Mutating a minibinder against a DUF5648 domain

Target, a DUF5648 domain-containing protein from Olsenella porci: MFRLYNPNSGEHFYTNNAAERDHLVSVGWKSEGTGWTAPKTSKTPVYRLYNPNAGDHHYTTSAYERDSLVKAGWRDEGIGWYSDDAKGAPVYREYNPNATSGAHNFTTNKAEDEHLASVGWNQEGIAWYGVKR

Starting binder, 82 residues: METAREFFRRYGFERFLREILGDEGYEELVRELEEAFKSMNSELSREFARHLSALHGAIRFNGVSPLEVAKDFFEHKAREAQ

Folding the sequences together gives this model.
Amino acid sequence: MFRLYNPNSGEHFYTNNAAERDHLVSVGWKSEGTGWTAPKTSKTPVYRLYNPNAGDHHYTTSAYERDSLVKAGWRDEGIGWYSDDAKGAPVYREYNPNATSGAHNFTTNKAEDEHLASVGWNQEGIAWYGVKR
Amino acid sequence: METAREFFRRYGFERFLREILGDEGYEELVRELEEAFKSMNSELSREFARHLSALHGAIRFNGVSPLEVAKDFFEHKAREAQ
């Protein structure tokens, strides 16, 4: 899984698609490397949602979050990847209530999770799991 | 027992909601949620904060009412408890 950062919006974008990564780099996003390894498939899909009004994405295993966002006018972009049902490596979710756009971050790095909390983000626990390496 | 106002302040939502609703609109939101918060517990609080954060962009950019988000969440949780 690749993480990209838009310095103009503050959004972090996540994809396992190298063509998406390369395209975003070509238009000015910063590649932040690989975050975790997703299993090929599992019982727990991670949905990707897009808000064309914000230029922002949300990622969730929650069908309720997905359906709520779709009702609000977000575009359902389908299954982005899968969570590891063996719970190999936790991916933590953080929320910035002061953001205009790019309100969430996702990381396996617990030190990053704790740093974001120290600068005013809300730690929201585990979003999904990557494969343990 | 945590009030709606204390909840919004603790999770950092107050500034955001005042920006969206104005100060009077924020006070009305707090008043409208007081009854729901009488049944609040720490697990439900964390779940609501998580849901409200997921709807951040919908509230800010899609004209979604924070009050309606909260009402929908509590109705959803009540149905799960049945």

The target site spans a helical patch (Tyr64 to Ala72), strand residues including Arg93, Tyr95, His104 and Glu124, and loops around Asn53 and from Asn96 to Ala103. The binder meets it mainly through helix 4. All structures and binding outcomes here are computed, not measured. Each step mutates the incumbent, the best design so far.

Step 1. p.Phe13Tyr+p.Phe16Tyr adds two hydroxyls to helix 2, where Phe13 packs against target Tyr95 and Phe16 grazes target Tyr95 and Pro97. Swapped into the incumbent, the pair impairs predicted binding and is dropped. Tyr13 keeps the packing and Tyr16 only brushes Pro97. Neither hydroxyl finds a target partner, perhaps leaving a desolvation cost unpaid.

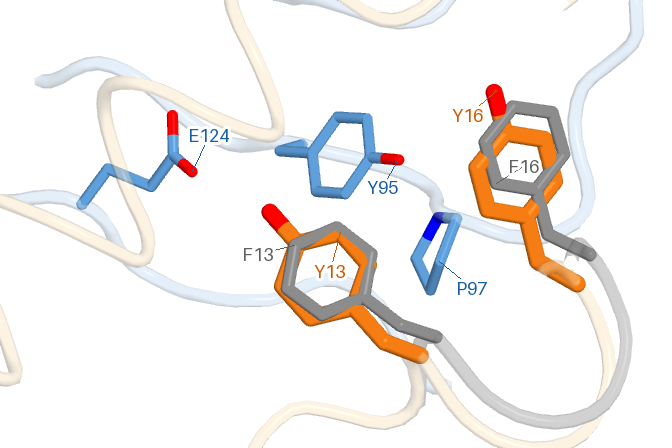
p.Phe13Tyr+p.Phe16Tyr near target Tyr95, Pro97 and Glu124, with old side chains gray, new ones orange and target residues blue. Dashes in these pictures mark polar contacts in a single prediction; the description keeps to bonds found in a majority of the models.

Step 2. p.Phe13Val shrinks the side chain resting on target Tyr95. This mutation within the binding region favors predicted binding and is carried forward. Val13 still touches the ring, while binder Tyr11 gains packing with target Tyr95 and Asn122 and a hydrogen bond to Glu124. The compact side chain may let its neighbors settle closer.

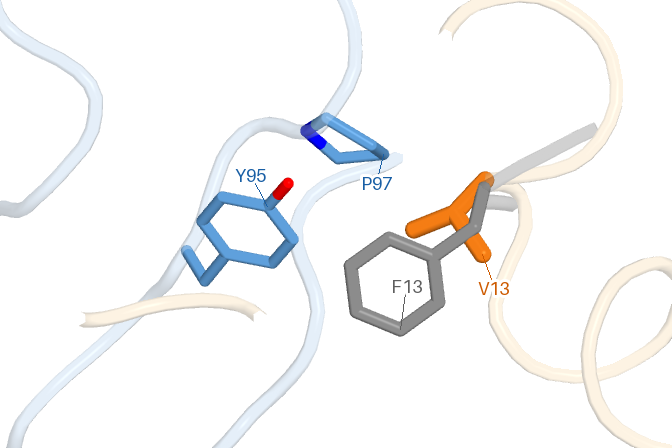
p.Phe13Val with target Tyr95 and Pro97.

Step 3. p.Ser53Arg replaces a helix 4 serine that hydrogen-bonds to target Arg93, His104 and Glu124 and lies against Tyr95. The computed verdict on the target: probable severe impairment. No reliable bound arrangement emerges. Arginine is likely too long for this niche and would bring positive charge toward target Arg93.

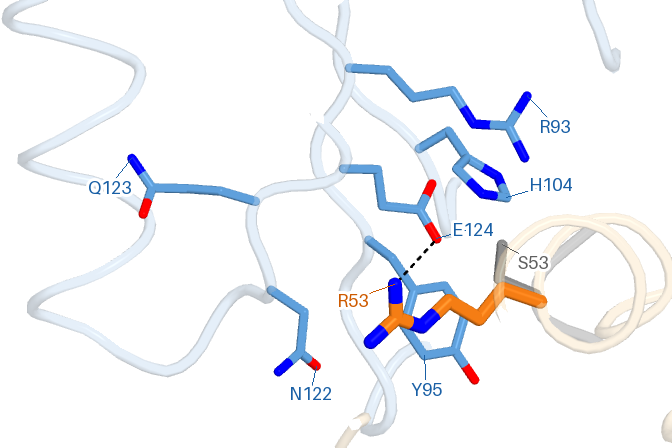
p.Ser53Arg among target Arg93, Tyr95, His104 and Glu124.

Step 4. p.Arg50Thr+p.Ser53Gly+p.His56Met alters helix 4. Besides Ser53's network, this involves Arg50, which hydrogen-bonds to target Arg93 and Glu124, and His56, which bonds to target Tyr95 and the Ala99 backbone and contacts Pro97 and Ala103. Computationally, this binder compares very unfavorably with the incumbent. Thr50 only packs against Glu124, Met56 only against Tyr95, and Gly53 hardly reaches the target. The combined loss of hydrogen bonds probably outweighs gains elsewhere.

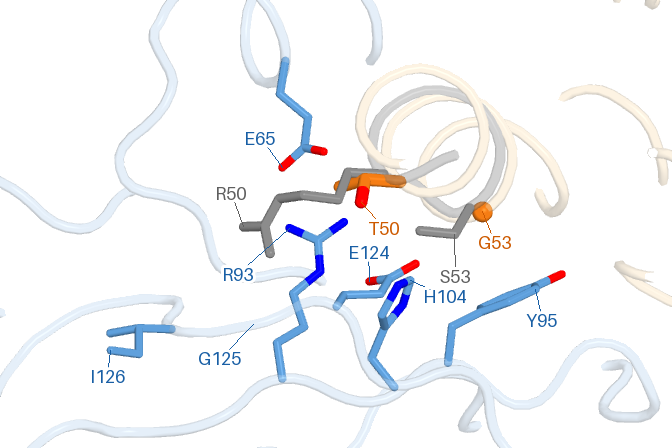
p.Arg50Thr and p.Ser53Gly near target Arg93, Tyr95, His104 and Glu124.

Step 5. p.Tyr11His+p.Arg50Gln+p.His56Leu changes Arg50 and His56 again, along with helix 1's contact to target Tyr95, Asn122 and Glu124. In the model, the trio renders the binder far less sticky. Its placement is too uncertain to assign contacts. Leucine cannot make histidine's side-chain hydrogen bonds, a plausible contributor among three simultaneous changes.

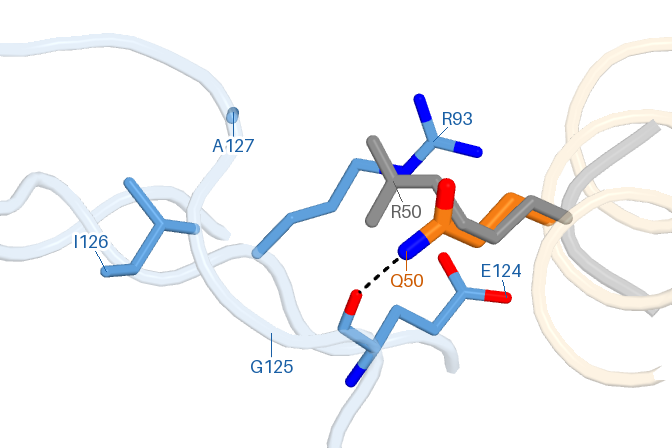
p.Arg50Gln near target Arg93, Glu124 and Ile126.

Step 6. p.Tyr11Lys+p.Glu34Arg+p.Phe61Tyr changes that same Tyr11, a helix 3 glutamate without steady target contact, and helix 4's Phe61, which lies against target Ala54 and Thr100. Introduced together, they boost predicted binding, and all three enter the incumbent. Lys11 keeps only a backbone bond to target Asn122, and Arg34 makes no lasting contact. Tyr61 preserves the packing and adds a hydrogen bond to the Thr100 backbone, a plausible but unisolated source of the gain.

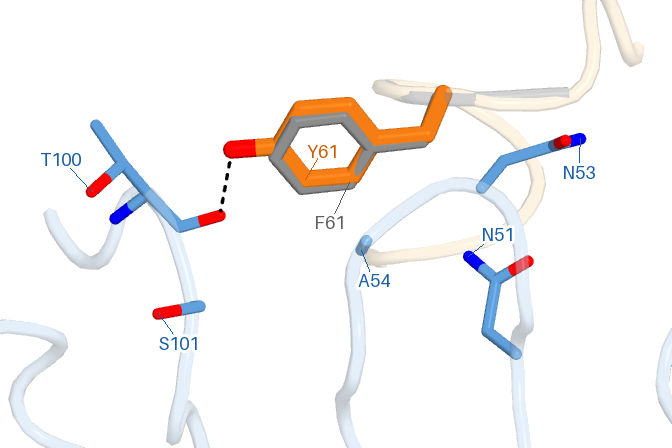
p.Phe61Tyr near target Asn53, Ala54 and Thr100.

Step 7. p.Arg50Ala+p.Ser53Gly trims two side chains facing target Arg93 and Glu124. The pair disfavors predicted binding. Ala50 retains the backbone bond to Arg93 but loses Glu124, Gly53 makes no hydrogen bonds to the target, and binder Val13 leaves target Tyr95. Removing the like charge near Arg93 apparently cannot compensate.

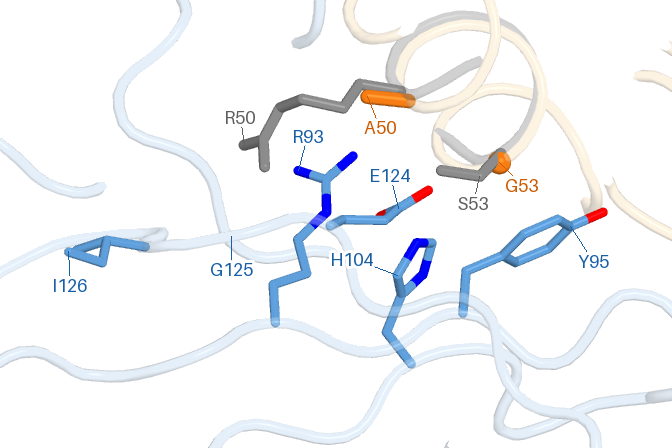
p.Arg50Ala+p.Ser53Gly near target Arg93, Tyr95, His104 and Glu124.

Step 8. p.Asp72Gly removes a helix 5 carboxylate from a residue that bonds to target Tyr64 through both side chain and backbone. The prediction: probable impairment. Only the backbone bond survives, and glycine may also loosen the helix.

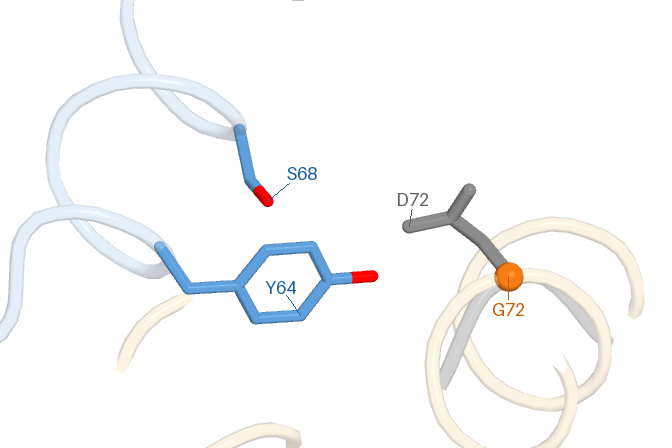
p.Asp72Gly with target Tyr64 and Ser68.

Step 9. p.Ser53Asp puts a carboxylate in place of the hydroxyl linking target Arg93, His104 and Glu124. Computationally, the mutant fares far worse than the incumbent. No dependable binding mode is found. Aspartate might pair with Arg93, but it probably crowds the niche and repels Glu124.

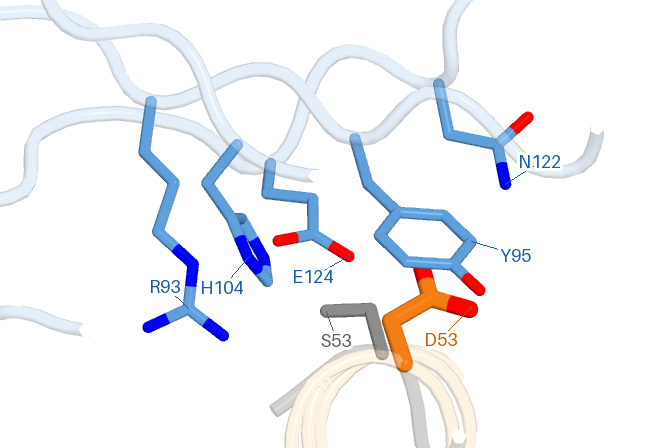
p.Ser53Asp among target Arg93, Tyr95, His104 and Glu124.

Step 10. p.Val13Ser+p.Phe73Leu changes the valine against target Tyr95 and a helix 5 residue whose backbone bonds to target Tyr64. The modelled binder becomes less sticky. Leu73 keeps that bond and adds packing, but Ser13 only skims Tyr95 and Pro97, and binder Ser53 loses its bond to target Arg93. Serine may offer too little nonpolar surface at position 13.

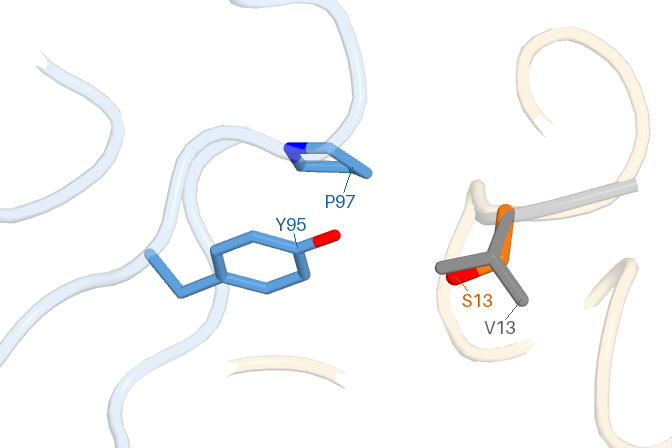
p.Val13Ser with target Tyr95 and Pro97.

Step 11. p.Val13Phe+p.His51Phe+p.Tyr61Phe places phenylalanine at three positions, which touch target Tyr95, Tyr64, and Ala54 with Thr100, respectively. Swapped into the incumbent, the set impairs predicted binding. Phe51 extends its packing to target Glu65 and Ser68, but binder Leu55 loses Ser68, and Phe61 lacks the Thr100 backbone bond. That missing bond and the bulk at 13 may both contribute.

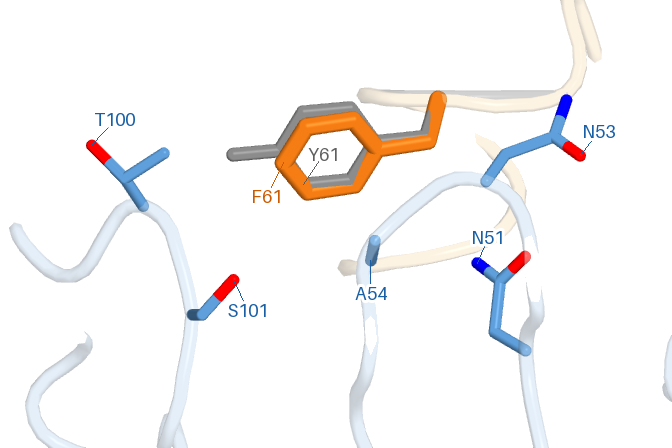
p.Tyr61Phe near target Asn53, Ala54 and Thr100.

Step 12. p.Val13Phe alone enlarges the contact with target Tyr95. The mutation strongly disfavors predicted binding. Phe13 still packs against the ring, so the contacts do not explain the drop, but the result agrees with step 2 in preferring valine.

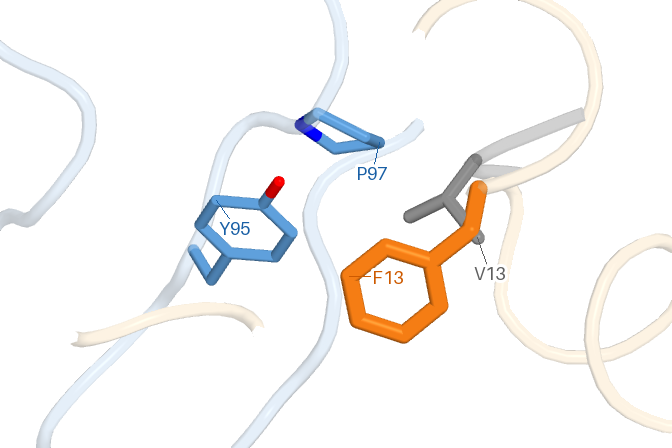
p.Val13Phe with target Tyr95 and Pro97.

Step 13. p.Leu55His+p.Gly57Glu alters helix 4, where Leu55 rests on target Ser68 and Leu69 and Gly57 scarcely reaches target Asn51 and Trp74. The computed verdict: probable improvement, and both mutations join the incumbent. His55 hydrogen-bonds to Ser68 while keeping Leu69. Glu57 packs against target Ala54 and bonds to the Gly102 and Ala103 backbone, whose amides can suit a carboxylate. These gains seem to outweigh the like charge of nearby target Asp56. Binder Asp72 trades its bonds with target Tyr64 for a salt bridge with Lys71.

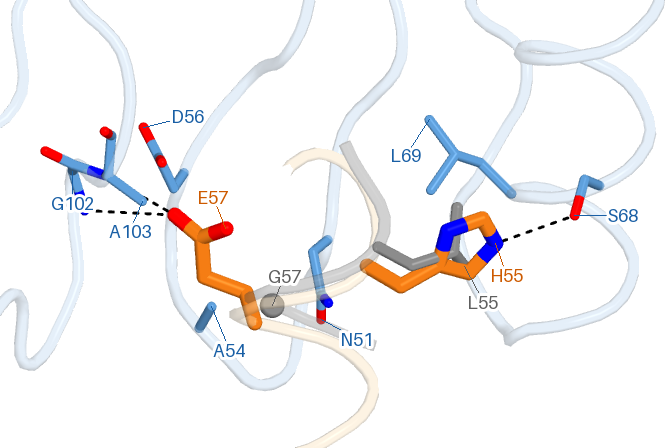
p.Leu55His+p.Gly57Glu near target Asp56, Ser68, Leu69, Gly102 and Ala103.

Step 14. p.Val13Leu+p.Arg50His+p.Ala54Pro changes residues touching target Tyr95, Arg93 with Glu124, and Glu65, respectively. Computationally, this binder compares very poorly with the incumbent. Yet Leu13 keeps Tyr95, His50 adds a bond to Arg93, and Pro54 also reaches target His58, Leu69 and His104. Contacts do not account for the loss; proline may distort helix 4, or leucine may be too large.

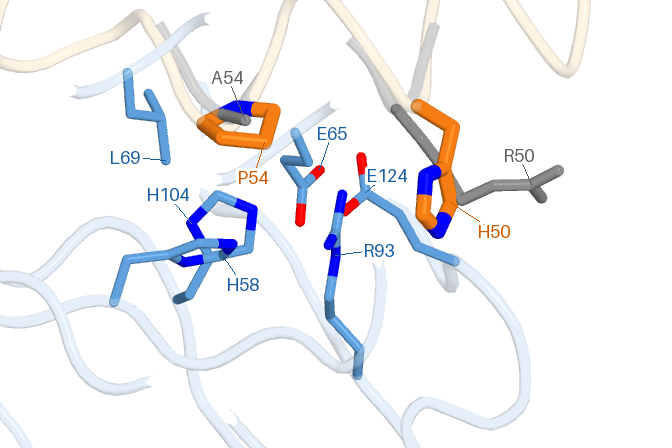
p.Ala54Pro and p.Arg50His near target His58, Glu65, Arg93 and Glu124.

Step 15. p.Arg15Tyr+p.Asn62Asp changes a helix 2 arginine that grazes target Asn98 and a loop asparagine bonded to target Asn53 and the Ala72 backbone. The pair renders the modelled binder much less sticky. Tyr15 has no steady contact. Asp62 bonds to target Asn51 and Asn53 but loses Ala72, possibly because it cannot donate to a carbonyl. Binder Glu57 also loses its bond to target Gly102.

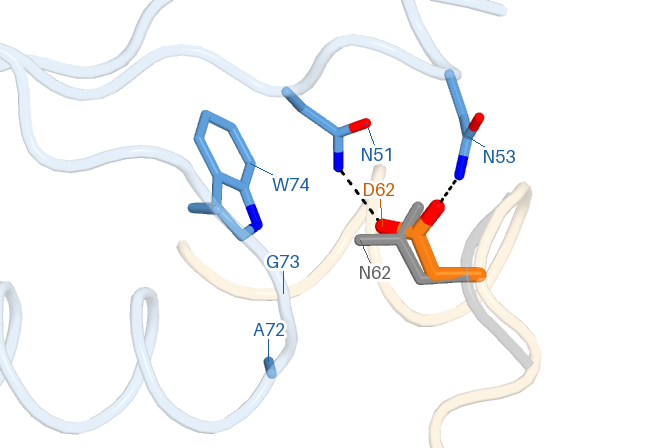
p.Asn62Asp near target Asn51, Asn53 and Ala72.

Step 16. p.Val13Lys+p.Asp72Gln replaces the valine against target Tyr95 and the aspartate paired with target Lys71. In the incumbent, these mutations severely impair predicted binding. Lys13 still touches Tyr95, Gln72 exchanges the salt bridge for a backbone bond to target Tyr64, and binder Ser53 loses its bonds to target Arg93 and His104. Disruption of these polar contacts is a likely cause.

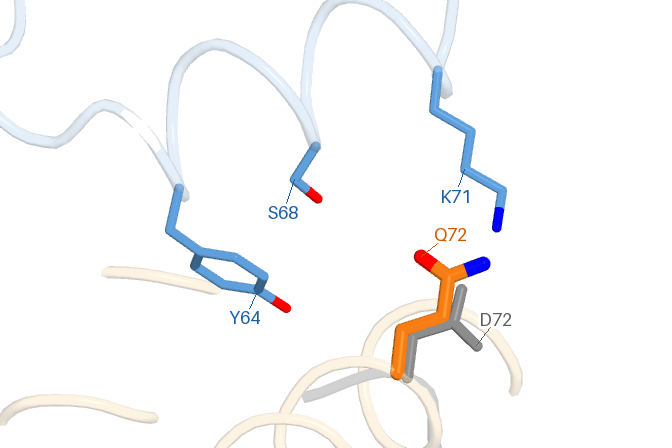
p.Asp72Gln with target Tyr64, Ser68 and Lys71.

The best design comes from step 13 and carries p.Tyr11Lys+p.Phe13Val+p.Glu34Arg+p.Leu55His+p.Gly57Glu+p.Phe61Tyr. It is predicted to bind far better than the start, with a confidently modelled interface.

Final binder: METAREFFRRKGVERFLREILGDEGYEELVRELREAFKSMNSELSREFARHLSAHHEAIRYNGVSPLEVAKDFFEHKAREAQ

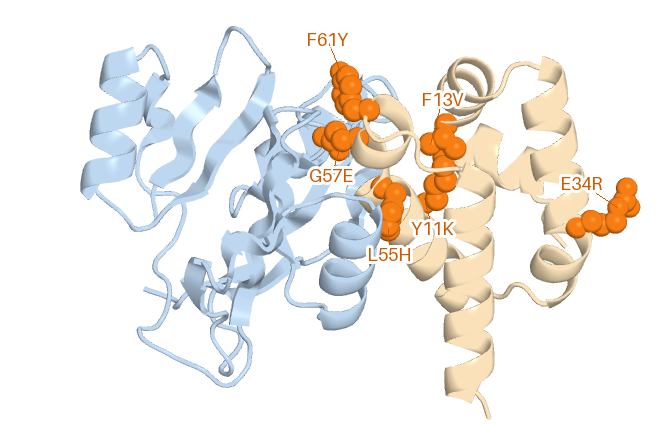
The final complex, with the target pale blue, the binder pale orange and side chains that differ from the start as orange spheres.

For this target, the predictions favor a helix 4 rich in well-placed hydrogen bonds. Binder Ser53 fits a small hydroxyl among target Arg93, His104 and Glu124, with Arg50 alongside. Binder His56, Glu57, Arg60 and Tyr61 engage the target backbone from Ala99 to Ala103, and His55 bonds to target Ser68. Around this core, the models prefer compact, nonpolar valine at 13 against target Tyr95, asparagine at 62, and aspartate at 72 near target Tyr64 and Lys71. Evidence for positions 50, 55, 56, 57, 61 and 62 comes only from combined mutations.

The predictions argue most directly against arginine or aspartate at binder position 53, phenylalanine at 13 and glycine at 72. Glycine at 53, proline at 54 and nonpolar replacements at 56 appear only in unfavorable combinations, and extra packing alone does not ensure better predicted binding.